Reading a nanobody interface, side chain by side chain

The target is a protein from an unclassified Bacteroidota bacterium, annotated as containing the N-terminal domain of the co-chaperone DjlA. The site of interest is a patch of helices and adjoining loops, where leucines and prolines lie among charged residues.

The target sequence, which may be one domain of the protein: MEPTLPSSDAEAPRLLQDLAFLHFAMAYGADEDLDDAEREEVTNKLCARYPDLERATVQTAAMKAMARFSDASDATAEAKRLAARLKGQLPGPARRLLYEDLARVAEADGTVLETEEDMLARFAEAWELEDRPRPPADG

The starting binder, a nanobody of 117 residues: QLQLVESGGGLVQAGGSLRLSCTASGSSDYMGWFRQGPGKEREFVAYINRSGNETDYADSVKGRFTISRDNAKNTLYLQMNSLKSEDTAVYYCAATESPYALFSYVWGKGTRVTVSS

Numbering runs sequentially along each chain, with no antibody scheme. All structures and binding effects here are computed, and none has been measured.

In the starting model, the binder's third hypervariable loop, CDR3, lies across target Leu15, Leu16, Leu19, Tyr50 and Leu53 and reaches the helix bearing Pro93 and Leu97. The nanobody's framework meets the target stretch from Lys87 to Pro93. Each variant is made from the best design so far, the working design, and compared with it.

Binder Phe103, in CDR3, nestles among target Leu15, Leu16, Leu19, Tyr50 and Leu53. How would predicted binding shift if the binder took on Phe103Met? It would likely weaken. The model finds no reliable placement for this variant, so there are no new contacts to read. Methionine is hydrophobic too, but a flexible chain may fill this hollow less well than a flat ring.

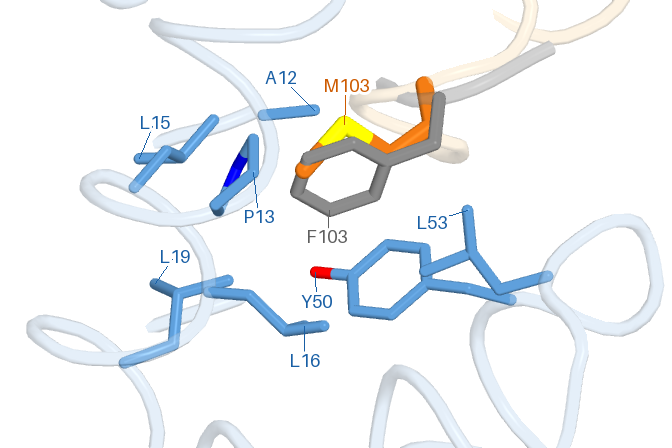
Phe103Met amid target Leu15, Leu16, Leu19, Tyr50 and Leu53, with the old side chain gray, the new one orange and the target's residues blue. Throughout, dashed lines are the polar contacts of just the one model drawn; only those that persist from model to model count as bonds in the text.

Binder Thr96, near the start of CDR3, has no steady contact with the target. Is the Thr96Leu variant predicted to bind more weakly than the working design, or more strongly? More strongly, most likely, and it is carried forward. Leucine makes no steady contact either, but the binder repositions. Its Tyr100 gains target Pro93 and its Glu97 nears the like-charged target Asp52, while contacts with target Leu5, Pro6 and Arg95 lapse. The benefit may be indirect, through the way the loop sits.

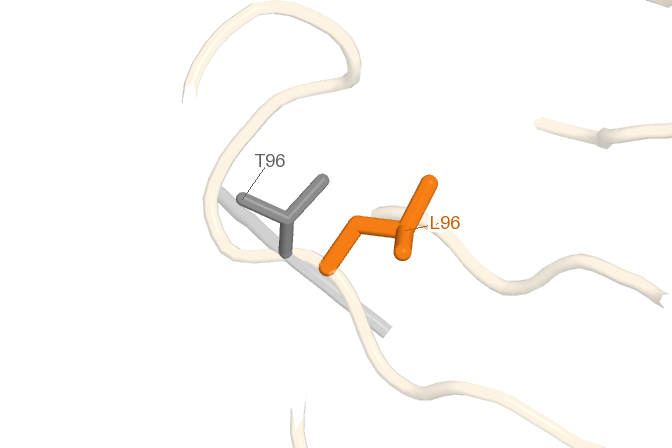
Thr96Leu, with no target residue near enough to draw.

Neither Leu96 nor Ser98 of the binder steadily touches the target. What is the verdict on Leu96Thr with Ser98Asn? Detrimental, by prediction. The new residues also stay clear of the target, and binder Leu102 loses target Leu15. Undoing the previous gain could account for the result, so the effect of Asn98 is unknown.

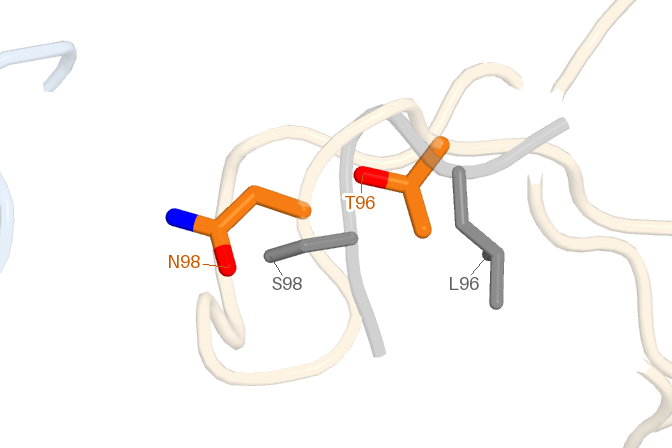
Leu96Thr and Ser98Asn, with no target residue within drawing range.

Binder Tyr47, at the framework's edge, rests on target Pro91 and Pro93, while Phe103 now reaches target Leu5 as well as its hollow. Is the interaction likely to be reinforced by Tyr47Val with Phe103Ile? No, it is predicted to be undermined, and severely. Valine keeps only Pro91, and isoleucine only Leu15, Leu16 and Leu53. Both smaller side chains seem to cover too little surface, though their shares of the loss cannot be separated.

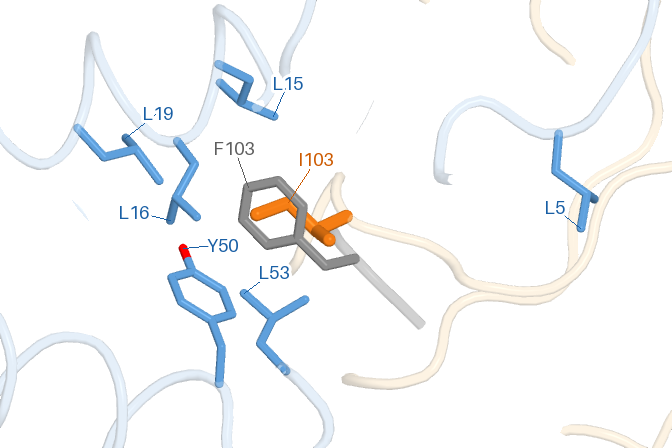
Phe103Ile with target Leu5, Leu15, Leu16, Leu19, Tyr50 and Leu53.

In CDR3, binder Pro99 sits against target Pro93, and Phe103 occupies the leucine-lined hollow. How would modelled binding shift with Pro99Tyr and Phe103Met? It would likely weaken sharply. No dependable complex emerges. Methionine alone has a milder predicted cost, which suggests that replacing the rigid proline with tyrosine adds harm of its own.

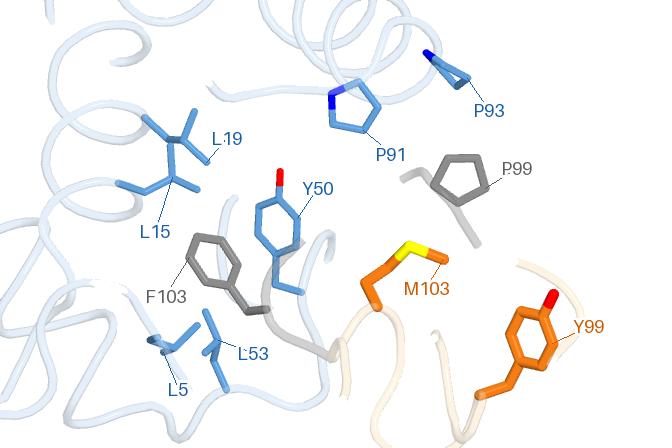
Phe103Met and Pro99Tyr, laid onto the earlier design's pose, near target Leu15, Leu19, Tyr50, Pro91 and Pro93.

Binder Tyr47 covers target Pro91 and Pro93, and binder Glu97 lies near the negative charge of target Asp52. Is a variant with Tyr47Trp and Glu97Asn expected to bind more weakly or more strongly? More weakly, most likely. Asparagine removes the pairing of like charges, but the binder shifts and tryptophan only grazes Pro91. Perhaps the larger ring fits poorly enough to outweigh any electrostatic relief.

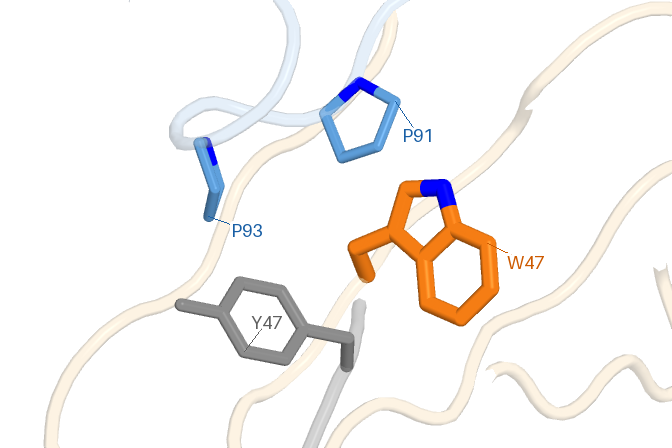
Tyr47Trp beside target Pro91 and Pro93.

What is the verdict on Tyr47Pro alone, replacing the binder ring that lies on those same target prolines? Detrimental, according to the prediction. Proline makes no lasting contact, the binder moves, and its Leu102 loses target Leu15. Aromatic faces pair well with proline rings, so losing that pairing is a plausible cause, although proline may also distort the binder's strand.

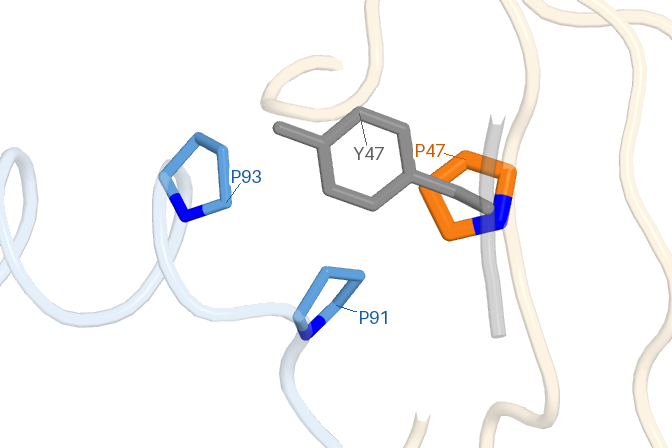
Tyr47Pro next to target Pro91 and Pro93.

Binder Tyr105, late in CDR3, only brushes target Pro91. Is Tyr105Pro expected to reinforce the interaction? No, it likely undermines it badly. Proline has no steady contact, binder Ser104 loses its hydrogen bond to target Asp52, and binder Tyr100 leaves target Pro93. Proline restricts the backbone and lacks an amide hydrogen, so it may bend the loop and displace its neighbors.

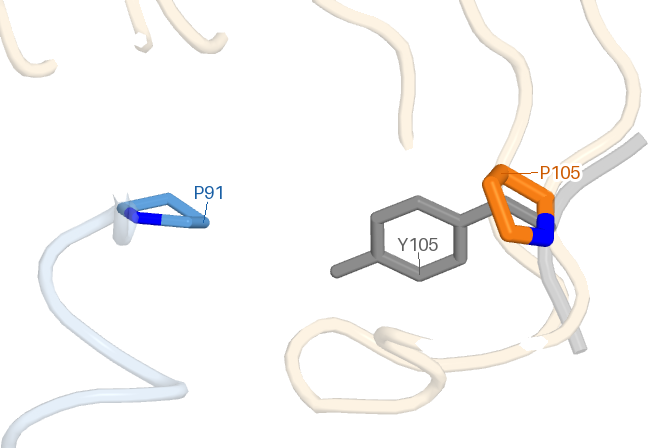
Tyr105Pro near target Pro91.

Binder Pro99 still meets target Pro93, and Phe103 the target's leucines and Tyr50. How would predicted binding respond to Pro99Ile with Phe103Leu? It would probably weaken a great deal. The model cannot place this variant with confidence. Both replacements are hydrophobic, suggesting that at one or both positions shape matters as well as oiliness.

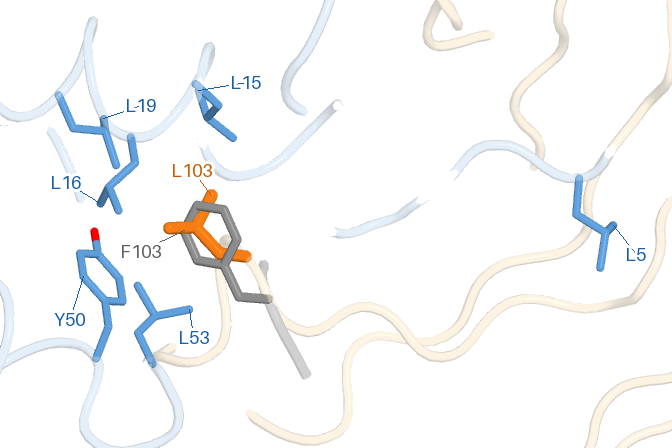
Phe103Leu among target Leu5, Leu15, Leu16, Leu19, Tyr50 and Leu53.

In CDR3, binder Leu102 touches target Leu15, Tyr50, Leu90 and Ala94, while Ser104 hydrogen-bonds to target Asp52. Would Leu102Ile with Ser104Tyr make predicted binding weaker or stronger? Much weaker, most likely. There is no trustworthy pose to inspect. Tyrosine may be too long to reproduce serine's hydrogen bond, though the isoleucine could also contribute.

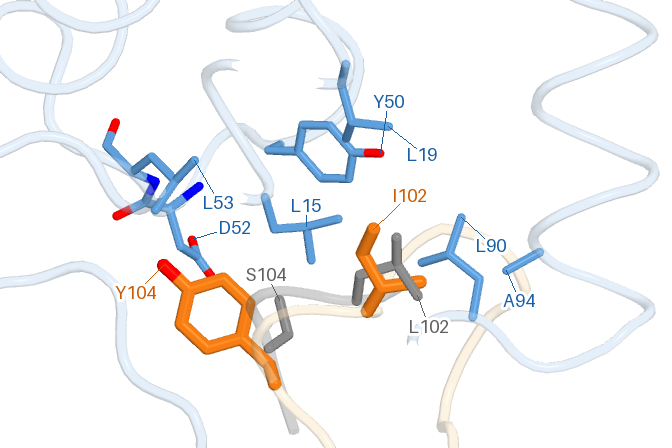
Leu102Ile and Ser104Tyr with target Leu15, Tyr50, Asp52, Leu90 and Ala94.

Binder Tyr100 lies on target Pro93 and Leu97, and Leu102 spans target Leu15, Tyr50, Leu90 and Ala94. The verdict on Tyr100Phe with Leu102Val? Beneficial, as modelled, and this becomes the working design. Phenylalanine keeps the tyrosine's contacts, suggesting that the hydroxyl is dispensable, while valine retains only Leu90. These contacts do not explain the gain, and neither substitution can claim it alone.

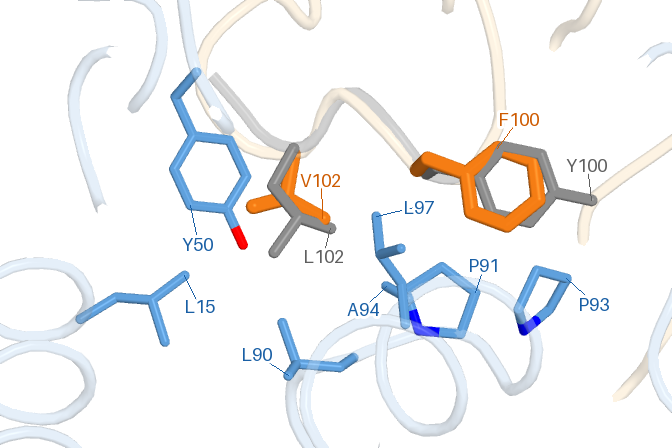
Leu102Val and Tyr100Phe with target Leu15, Tyr50, Leu90, Pro93, Ala94 and Leu97.

Binder Phe100 now rests on target Pro93 and Leu97, and Tyr105 skims target Pro91. Are Phe100Arg and Tyr105Phe predicted to reinforce the interaction? No, they likely undermine it greatly. Phe105 skims Pro91 as before. In a shifted pose, Arg100 leaves Pro93 and forms a salt bridge with target Asp101, but also presses against target Arg49. Repulsion between the arginines may outweigh the bridge, though the missing hydroxyl at 105 could matter too.

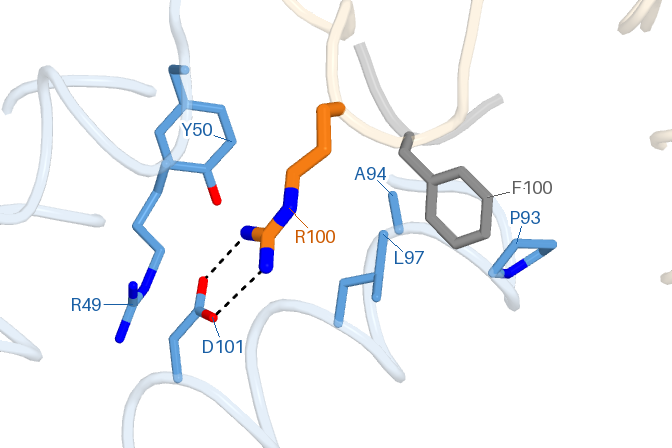
Phe100Arg among target Arg49, Pro93, Leu97 and Asp101.

In the current working design, Glu97 has no steady target contact, and Phe100 leans on target Pro93 and Leu97. How would computed binding shift with Glu97Pro and Phe100Asp? It would probably strengthen, and both are kept. Pro97 stays off the target, while Asp100 retains the ring's partners and adds target Ala94. Proline might stiffen the loop, and aspartate might suit the start of a target helix, where negative charge is often favorable. Either could be responsible.

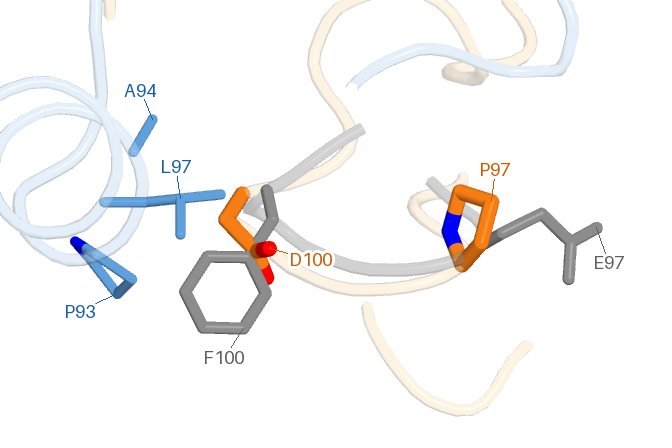
Phe100Asp and Glu97Pro with target Pro93, Ala94 and Leu97.

Binder Asp100 touches target Pro93, Ala94 and Leu97, while Phe103 fills its usual hollow. Is a variant with Asp100Tyr and Phe103Leu predicted to bind more weakly or more strongly? Far more weakly, most likely. Tyrosine loses Ala94, and leucine loses target Leu19 and Tyr50. Binder Val102 picks up the latter pair as the pose changes, apparently without compensating. The result fits a preference for a ring at 103, although losing the aspartate may share the blame.

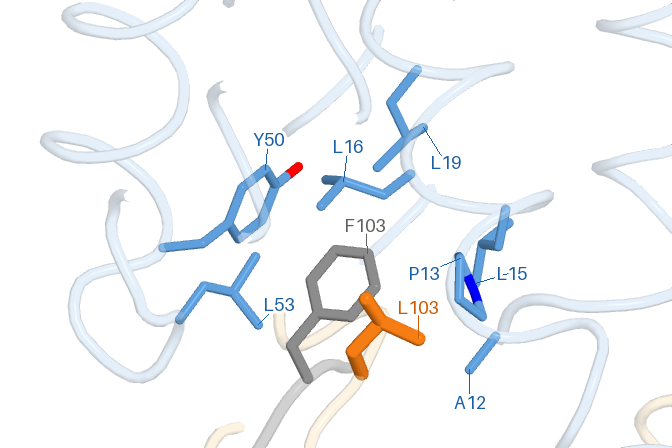
Phe103Leu surrounded by target Leu15, Leu16, Leu19, Tyr50 and Leu53.

Binder Thr55, at the end of the CDR2 loop, makes no steady target contact. The verdict on Thr55Lys? It is predicted to be beneficial, and joins the working design. Lysine makes no steady contact either, so the contacts offer no explanation. Long-range attraction to a target that is acidic overall is one possibility.

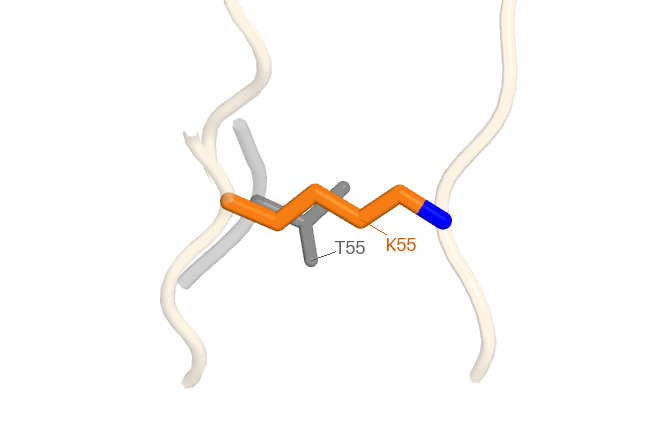
Thr55Lys, with no target residue close enough to show.

Binder Pro99 remains against target Pro93. Is the interaction expected to be reinforced by Pro99Gln alone? No, likely undermined, and by a wide margin. The model settles on no convincing complex. With nothing else changed, the loss belongs to this substitution, perhaps because proline both shapes the loop and supplies a compact nonpolar surface.

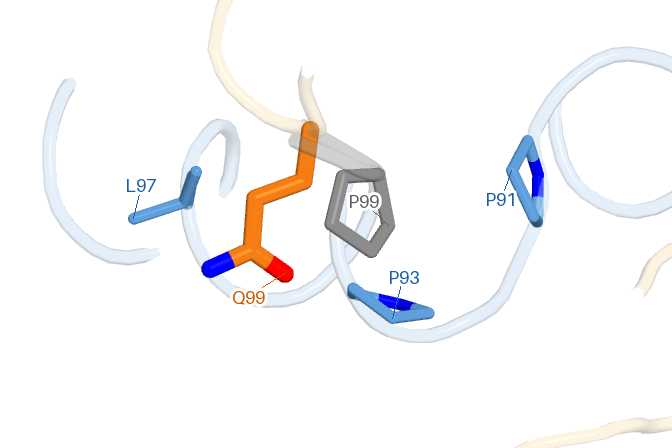
Pro99Gln near target Pro91, Pro93 and Leu97.

Along with Pro99 on target Pro93, the binder has Ser104 hydrogen-bonded to target Asp52. How would predicted binding shift with Pro99Leu and Ser104Leu? It would likely weaken greatly. Leu99 still touches Pro93, but Leu104 meets Asp52 without a hydrogen bond. The binder moves, and its Asp100 trades target Pro93 and Ala94 for a salt bridge with target Arg49. A looser loop and a greasy group against a charge are both plausible costs.

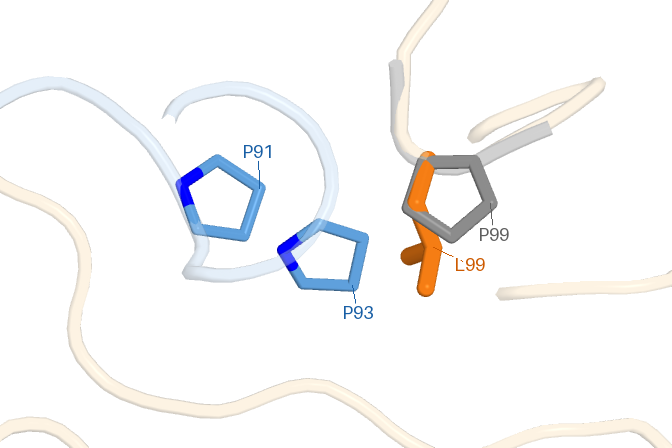
Pro99Leu beside target Pro91 and Pro93.

Binder Tyr47 continues to cover target Pro91 and Pro93. Is the Tyr47Arg variant expected to bind more weakly or more strongly? More weakly, most likely. Arginine keeps Pro91 and hydrogen-bonds to the target backbone at Lys87, Gly88 and Leu90, but it loses Pro93 and approaches target Arg95. In the altered pose, binder Phe44 loses its backbone hydrogen bond to Gly88. The new bonds seem not to repay the disrupted fit and the nearby like charge.

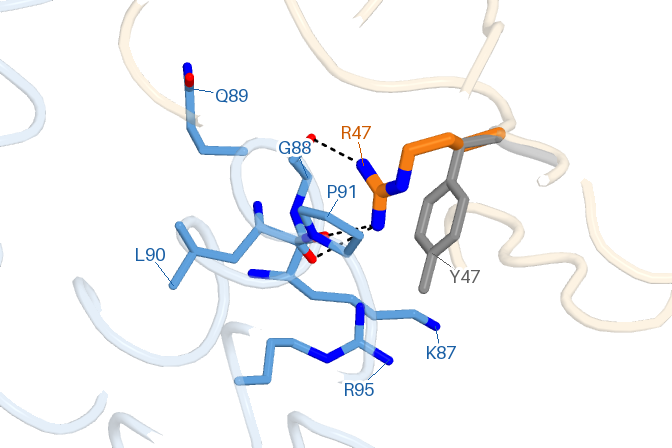
Tyr47Arg, with the old binder laid onto the new pose, near target Lys87, Gly88, Leu90, Pro91 and Arg95.

The best design overall is therefore the one that acquires Thr55Lys. Relative to the start, it also carries Thr96Leu, Glu97Pro, Tyr100Asp and Leu102Val. It is predicted to bind far better than the starting nanobody, and its interface is modelled with confidence.

Its sequence: QLQLVESGGGLVQAGGSLRLSCTASGSSDYMGWFRQGPGKEREFVAYINRSGNEKDYADSVKGRFTISRDNAKNTLYLQMNSLKSEDTAVYYCAALPSPDAVFSYVWGKGTRVTVSS

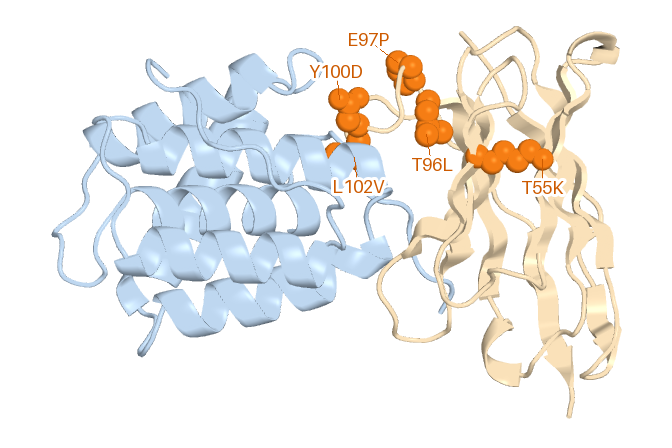
The whole final complex, with the target pale blue, the binder pale orange and the side chains that differ from the start as orange spheres.

What does this target want from a binder? The predictions favor phenylalanine at binder position 103, in the hollow formed by target Leu15, Leu16, Leu19, Tyr50 and Leu53, along with proline at 99 against target Pro93 and tyrosine at 47 across target Pro91 and Pro93. Each preference is backed by a single substitution as well as by combined ones. A small hydrogen-bond donor at 104, facing target Asp52, also appears favored, though that serine is only ever replaced alongside another residue. In the framework, binder Phe44 bonds to the backbone of target Gly88 and binder Asp59 pairs with target Lys87, but no variant tests them.

There is more freedom at binder positions 100 and 102, where the best design has a compact aspartate and valine, and at 55, 96 and 97, where it has lysine, leucine and proline without steady target contact. The predictions argue against aliphatic replacements at 103, giving up Pro99, and proline at 47 or 105. With less certainty, they also discourage bulk at 104, tryptophan or valine at 47, and arginines that land beside target Arg49 or Arg95.